Researcher: A helical leucine on the target, a SWIM-type domain-containing protein, sits where all three binding loops of this nanobody meet.

The target sequence is: MTLSDNPFKELTWVDLMLWTNKRTVAAGKTFFQTKKVRQLAMTRTGGILAWVDAEEPFATRVEYNEGDLIAECTCQPLGNACIHAIAVIIEYIAHLKKQLDVPVAPPNDERFYLL

The starting binder is: EVQLVESGGGLVQAGDSLRLSCTASGRTDSIKYMAWFRQAPGKEREFVSVINVQSGESDYADSVRGRFSISADSAKNTVYLQMNSLKPEDTAVYYCAVLKRFFGRSYYRAEYYDHWGQGTQVTVSS

A model of the two together, with the target as the first chain:
Amino acid sequence: MTLSDNPFKELTWVDLMLWTNKRTVAAGKTFFQTKKVRQLAMTRTGGILAWVDAEEPFATRVEYNEGDLIAECTCQPLGNACIHAIAVIIEYIAHLKKQLDVPVAPPNDERFYLL
Amino acid sequence: EVQLVESGGGLVQAGDSLRLSCTASGRTDSIKYMAWFRQAPGKEREFVSVINVQSGESDYADSVRGRFSISADSAKNTVYLQMNSLKPEDTAVYYCAVLKRFFGRSYYRAEYYDHWGQGTQVTVSS
Repeated sequence: MTLSDNPFKELTWVDLMLWTNKRTVAAGKTFFQTKKVRQLAMTRTGGILAWVDAEEPFATRVEYNEGDLIAECTCQPLGNACIHAIAVIIEYIAHLKKQLDVPVAPPNDERFYLL
Repeated sequence: EVQLVESGGGLVQAGDSLRLSCTASGRTDSIKYMAWFRQAPGKEREFVSVINVQSGESDYADSVRGRFSISADSAKNTVYLQMNSLKPEDTAVYYCAVLKRFFGRSYYRAEYYDHWGQGTQVTVSS
């Protein structure tokens, strides 16, 4: 995957709001701003994976499969996505803007097992 | 699969209001977004408004923002487009559309929508 082909790069605040809702986006932004996202990694299918530190650490994965944005989180969200997924997306976009590398998670990463 | 029926179009004068309805039937459990598009003669179909049917979050084309309002009644599988302060430039066939997936930044692109209604004519005279 190259930065020019990265589907996450073009996501806007309105896109995230329409995917979830205003409250979820606001809360996810707060998690990003307070540095709750750790160990950001790429999945081999072009998704992203991280720990998000809340009442406990949550494993969070976001995939962009065939133009569909899909989130999974150990918080077991009821809707399309949780605040943790929003935080991970914002963290990844921030990495892209700073031209920081994001490592690929190894196949045995425990977050794959937990999800 | 999913069938969409629009209603509420008509002939009105500039400054008038209209309310369009779109009712979905069939396999509606996979619907994530419903939208309105419009097509004037000789033009491409253009985005008007979209709503997330579960959350009620919505967005609008700049040309209609502040004049049009989209809402949903999930109990009736129906979305509405309240069109206020109508202008002759709003004259078009209005189409309801369904999106079962979210593509980010693609909700304004007609080619990504899964199902379409037959359209309802709105004509705004000077």

Modeller: That leucine is Leu18. All structures and binding effects here are predictions from computer-built interfaces, not measurements.

Researcher: Take S58L/D59P/F103L. In the binder's CDR2, Ser58 grazes target Leu18 and Asp59 rests on target Val14; in CDR3, Phe103 lies against target Gly67. Is it a help or a hindrance?

Modeller: A large predicted hindrance, with no reliable bound arrangement. Proline may distort the backbone at 59, but the three effects cannot be separated. The starting binder remains the current lead.

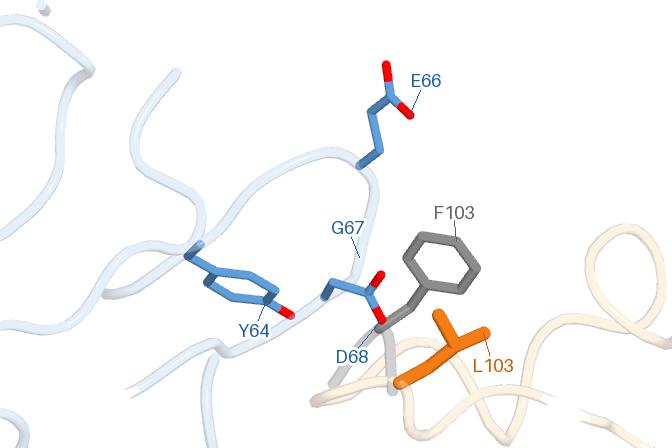
F103L is shown near target Tyr64, Gly67 and Asp68, with the old side chain gray, the new one orange and target residues blue. Only one of the repeated predictions is pictured each time, with dashes for its possible hydrogen bonds; the text follows the consensus of the predictions, so the two can differ.

Researcher: In CDR3, Gly104 just brushes target Leu11, Asp15 and Tyr64. Does G104D bind more tightly or more loosely?

Modeller: Far more loosely, by prediction, and its placement becomes uncertain. The added carboxylate probably sits too near the negative charge of target Asp15.

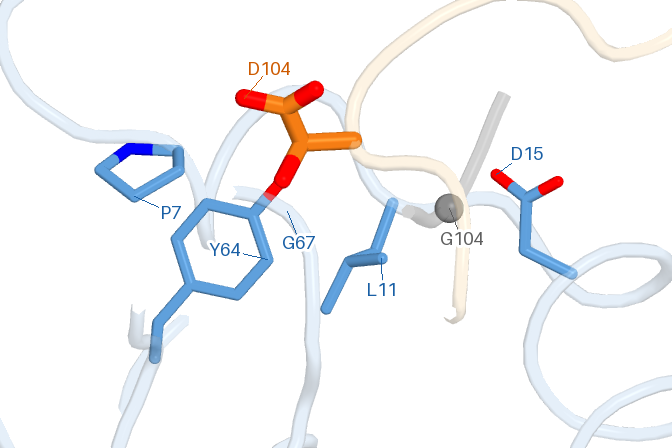
G104D is shown with target Leu11, Asp15 and Tyr64.

Researcher: Binder Ser55 hydrogen-bonds to the target's Thr20 backbone, and Tyr107 leans on target Leu18. Binder Phe102 touches target Asp15, Trp19 and Leu69, its backbone bonding to Asp68 and Leu69. Does S55G/F102P/Y107F impair binding?

Modeller: Yes, predicted binding is impaired. Phe107 still meets target Leu18, but Gly55 has no lasting contact and Pro102 keeps only target Trp19. Proline, lacking both an aromatic ring and a backbone NH, is a plausible but unproven cause.

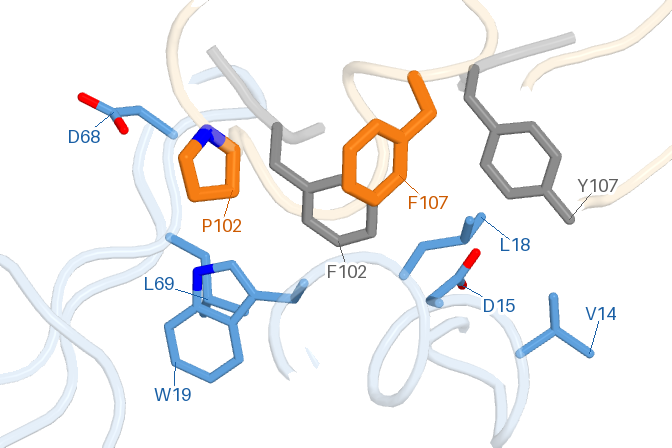
F102P and Y107F are shown with target Leu18, Trp19 and Leu69.

Researcher: Tyr33 in CDR1 touches target Leu18 and, like binder Asn52, hydrogen-bonds to its backbone. Does Y33Q/N52V/S55A, which also removes the serine bonded to target Thr20, retain less affinity?

Modeller: Yes, far less is expected, and no dependable complex emerges. Valine and alanine side chains cannot hydrogen-bond, so the target's backbone probably loses partners.

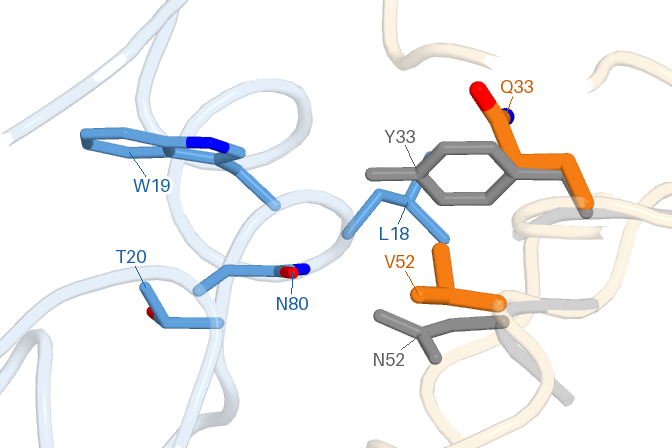
N52V and Y33Q are overlaid on the earlier design's pose beside target Leu18, Trp19 and Thr20.

Researcher: Binder Arg101 bonds to the target's Glu66 backbone and touches its Asp68. What is your verdict on R101G/G104E/Y107R, which also changes the residues beside target Asp15 and Leu18?

Modeller: A severe hindrance in the prediction, with no clear docking position. Removing arginine at 101 and adding an acid at 104 may both suit this acidic surface poorly.

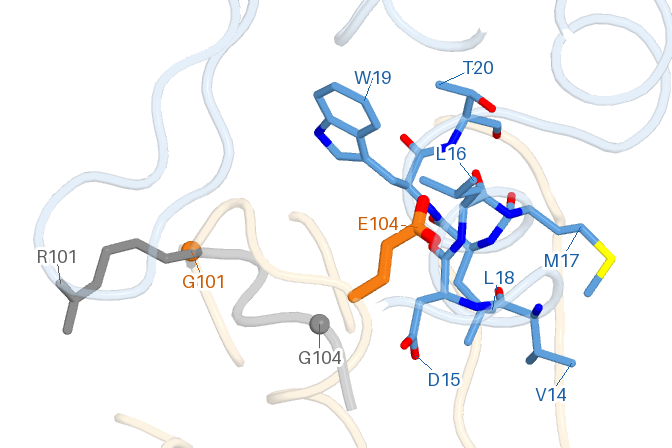
R101G and G104E are overlaid on the earlier design's pose with target Asp15, Leu18 and Trp19.

Researcher: F103H/Y107W replaces the rings against target Gly67 and Leu18. Is binding tighter or looser?

Modeller: Tighter, as modelled, so this candidate becomes the current lead. His103 only skims target Gly67, while Trp107 keeps target Leu18 and hydrogen-bonds to Asp15. Binder Lys32 gains a bond to target Asn80, and Phe102 reaches target Leu11 but loses its backbone bond to Leu69. Tryptophan's broad ring and NH donor may explain the gain, though neither substitution is isolated.

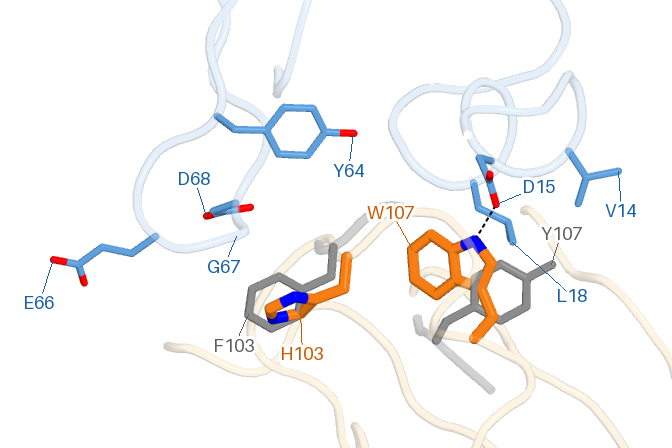
Y107W and F103H are shown with target Asp15, Leu18 and Gly67.

Researcher: Y33L removes the tyrosine that touches target Leu18 and bonds to its backbone. Does that impair binding?

Modeller: Yes, computed binding weakens. Leu33 hardly reaches target Leu18, and binder Ser55 loses its hydrogen bond. Other contacts shift, with binder Lys32 trading target Asn80 for a salt bridge to Asp68. Hydrophobicity alone seems a poor replacement for tyrosine's reach and hydroxyl.

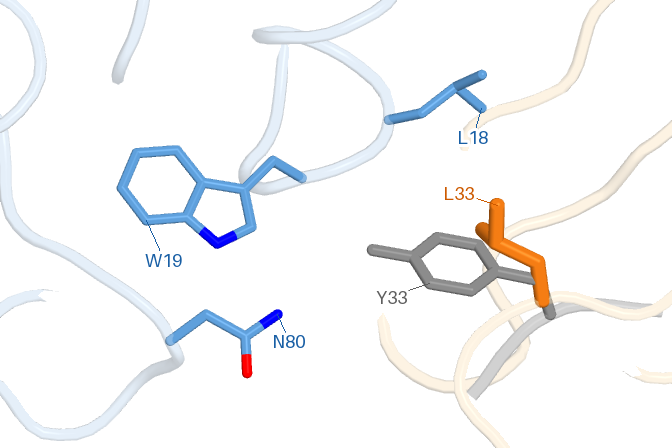
Y33L is shown with target Leu18, Trp19 and Asn80.

Researcher: Glu57 in CDR2 lies along target Met17, Leu18, Asn21 and Lys22, bonding to the Lys22 backbone. Does E57D retain less affinity?

Modeller: Yes, much less is predicted. Asp57 keeps that bond but leaves target Leu18 and Asn21. Binder Val50 and Ser55 also lose contacts, although Arg105 gains a salt bridge to target Glu10. The charge is unchanged, so shorter reach is the likely cost in this background.

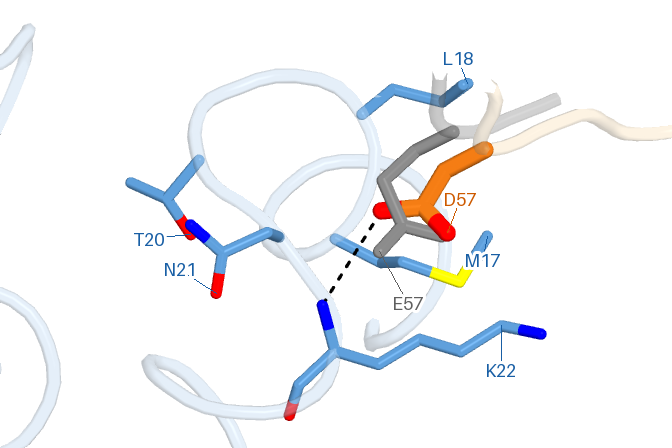
E57D is shown with target Met17, Leu18, Asn21 and Lys22.

Researcher: Y33R/N52Y replaces both side chains bonded to the target's Leu18 backbone. Help, hindrance or neither?

Modeller: A major predicted hindrance, leaving no trustworthy pose. Both newcomers can donate hydrogen bonds, so the trouble may be size and geometry.

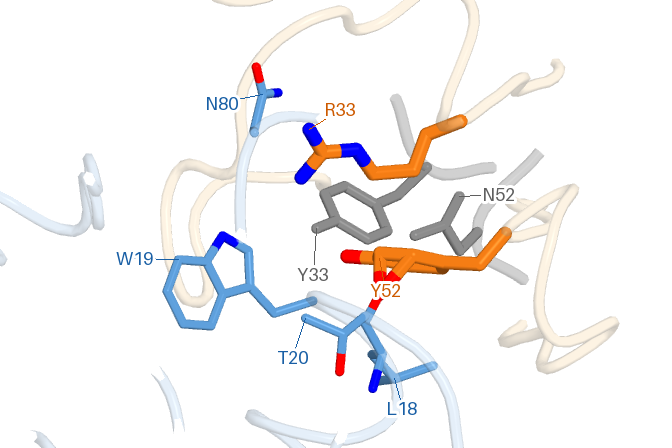
N52Y and Y33R are shown with target Leu18, Trp19 and Thr20.

Researcher: Tyr108 in CDR3 only grazes target Val14. Does Y108H bind more tightly or more loosely than the current lead?

Modeller: More loosely, by prediction. His108 makes no persistent target contact, but so small a change does not really explain the result.

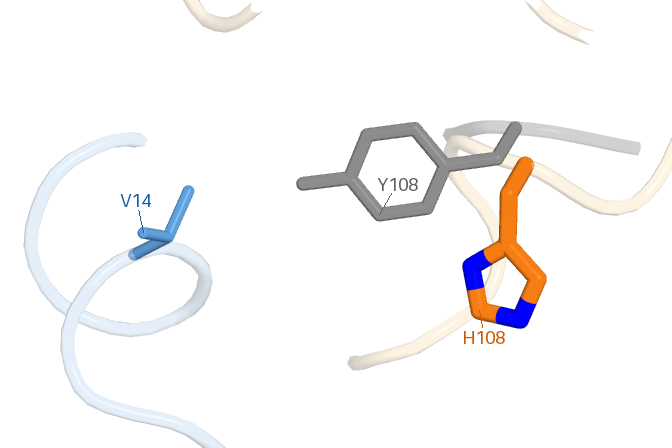
Y108H is shown beside target Val14.

Researcher: Lys32 in CDR1 hydrogen-bonds to target Asn80, and binder Glu57 reaches from target Met17 to Lys22. Does K32F/E57D impair binding?

Modeller: Yes, predicted binding falls sharply. Phe32 finds no regular partner. Asp57 forms a salt bridge to target Lys22, as binder Arg101 and Arg105 do to target Asp68 and Glu10. Yet the losses seen with E57D recur, and binder Phe102 loses its bond to target Asp68. The new charge pairs apparently cannot compensate.

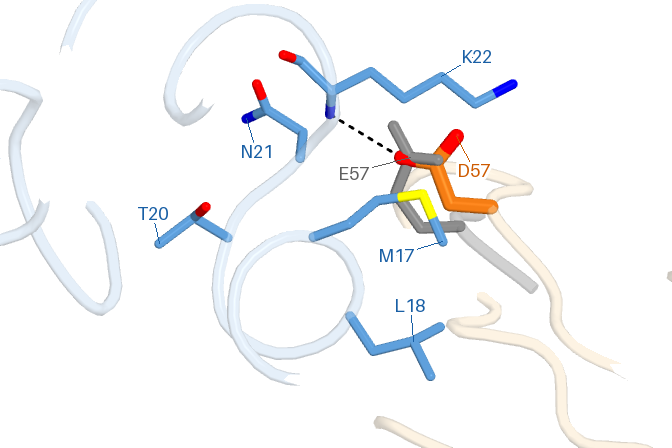
E57D is shown beside target Met17, Asn21 and Lys22.

Researcher: E57D/H103F/W107R alters that same glutamate, the histidine skimming target Gly67, and the tryptophan on target Asp15 and Leu18. Does it retain less affinity?

Modeller: Yes, less is expected. Phe103 lies against target Gly67 with a backbone bond, and Arg107 forms a salt bridge to target Asp15 while keeping Leu18. However, Asp57 loses its hydrogen bond, and binder Val50, Ser55 and Phe102 lose contacts. The drop is smaller than for E57D alone, so the CDR3 pair may partly offset it.

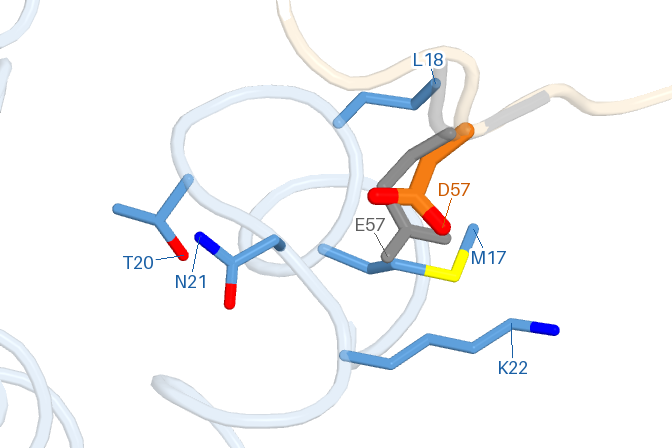
E57D is shown near target Met17, Thr20 and Lys22.

Researcher: N52M/F102K/W107R changes that tryptophan too, plus the asparagine bonded to target Leu18 and the phenylalanine among target Leu11, Asp15, Trp19 and Leu69. Your verdict?

Modeller: A large computed hindrance, without a credible bound structure. Methionine cannot donate asparagine's hydrogen bond, and lysine brings charge to a largely nonpolar patch; either could contribute.

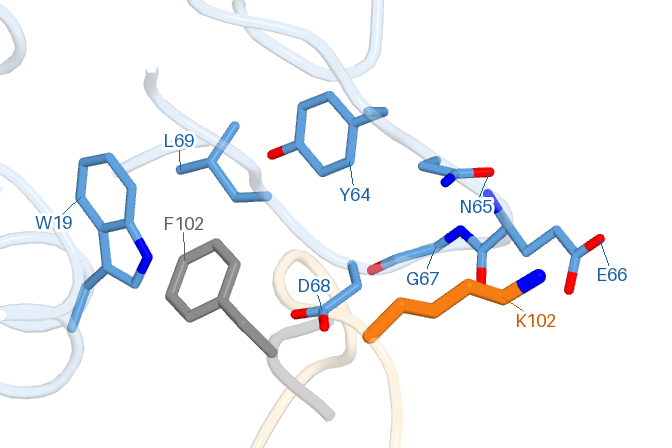
F102K is overlaid on the earlier design's pose with target Trp19, Tyr64 and Leu69.

Researcher: K32F/E57D/G104A changes the partners of target Asn80 and Lys22, plus the glycine brushing target Leu11 and Asp15. Tighter or looser?

Modeller: Tighter in the prediction, making this the current lead. Ala104 nestles against target Asp15 and Tyr64 and bonds backbone to backbone with Gly67. Phe32 has no steady partner, while Asp57 holds target Met17 and Lys22. Binder Phe102 trades target Leu11 for Leu18, and the salt bridges from binder Arg101 and Arg105 reappear.

K32F/E57D alone fares far worse, so the difference belongs to G104A. Its methyl probably fills a small space and steadies the loop, without the charge of aspartate or glutamate.

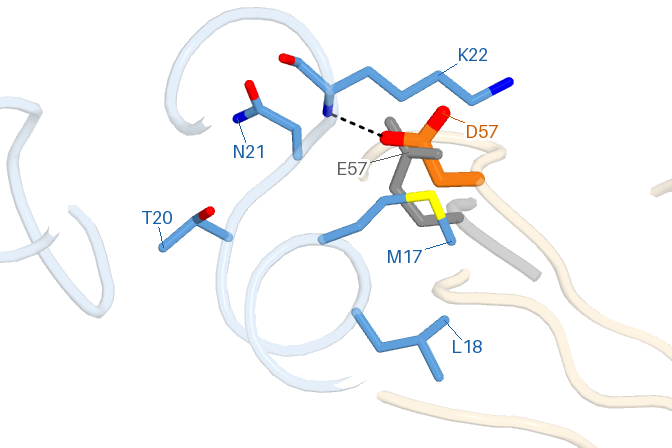
E57D is shown alongside target Met17, Leu18 and Lys22.

Researcher: Binder Arg101 now pairs with target Asp68, and Phe102 covers target Asp15, Leu18 and Trp19. Does R101T/F102I impair binding?

Modeller: Yes, modelled binding is badly impaired and the pose is unresolved. Shorter, branched side chains probably replace neither the charge pair nor the aromatic surface, though their shares are unknown.

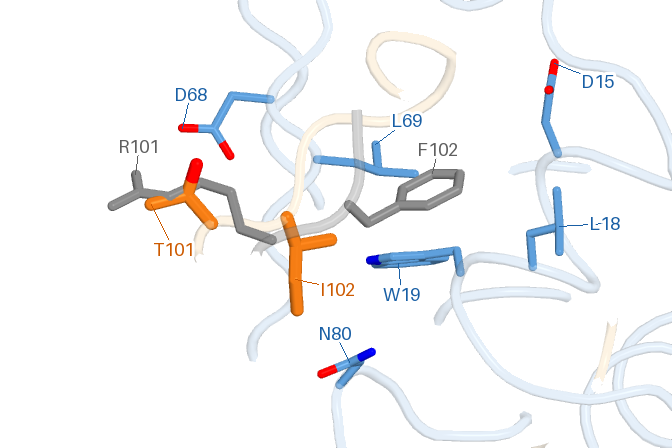
F102I and R101T are shown with target Leu18, Trp19 and Asp68.

Researcher: Leu99 in CDR3 has no consistent target contact. Does L99M retain less affinity?

Modeller: No, it is predicted to hold more, and it is carried forward. Met99 has no consistent contact either. Binder Tyr33 gains a bond to the target's Trp19 backbone, while Arg105 moves its salt bridge from target Glu10 to Asp15 and bonds to the Glu10 backbone. The effect is presumably indirect, perhaps through loop packing.

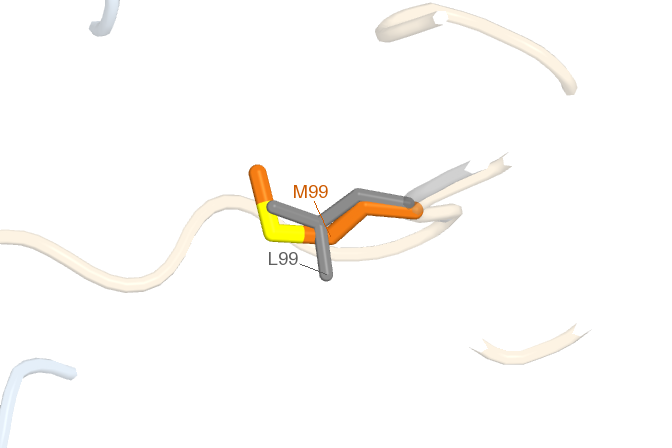
L99M is shown with no target residue close enough to draw.

Researcher: Which candidate is best overall?

Modeller: The one carrying K32F/E57D/L99M/F103H/G104A/Y107W. It is predicted to bind far better than the starting binder, with a confidently modelled interface.

Its sequence is: EVQLVESGGGLVQAGDSLRLSCTASGRTDSIFYMAWFRQAPGKEREFVSVINVQSGDSDYADSVRGRFSISADSAKNTVYLQMNSLKPEDTAVYYCAVMKRFHARSWYRAEYYDHWGQGTQVTVSS

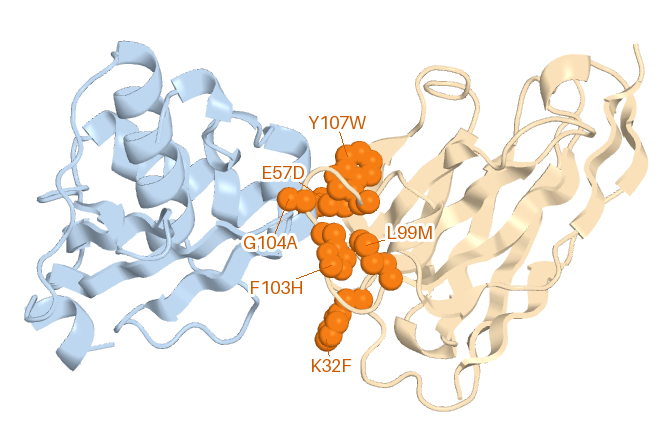
The whole final complex is shown with the target pale blue, the binder pale orange and side chains that differ from the start as orange spheres.

Researcher: What does this target want from a binder?

Modeller: The predictions favor surrounding target Leu18 with nonpolar surface from binder Tyr33, Val50, Phe102 and Trp107, while Tyr33 and Asn52 hydrogen-bond to the target backbone. Binder Arg101 and Arg105 complement target Asp68 and Asp15, and the indole at 107 offers Asp15 a hydrogen bond. Position 104 suits a small, neutral alanine, and methionine at 99 seems to help indirectly.

They disfavor an acid at 104, leucine at 33 and histidine at 108. Aspartate at 57 appears in an improved candidate only alongside Ala104. Every candidate replacing binder Asn52, Arg101 or Phe102 also fares worse, though always with other substitutions present, so the predictions favor keeping them.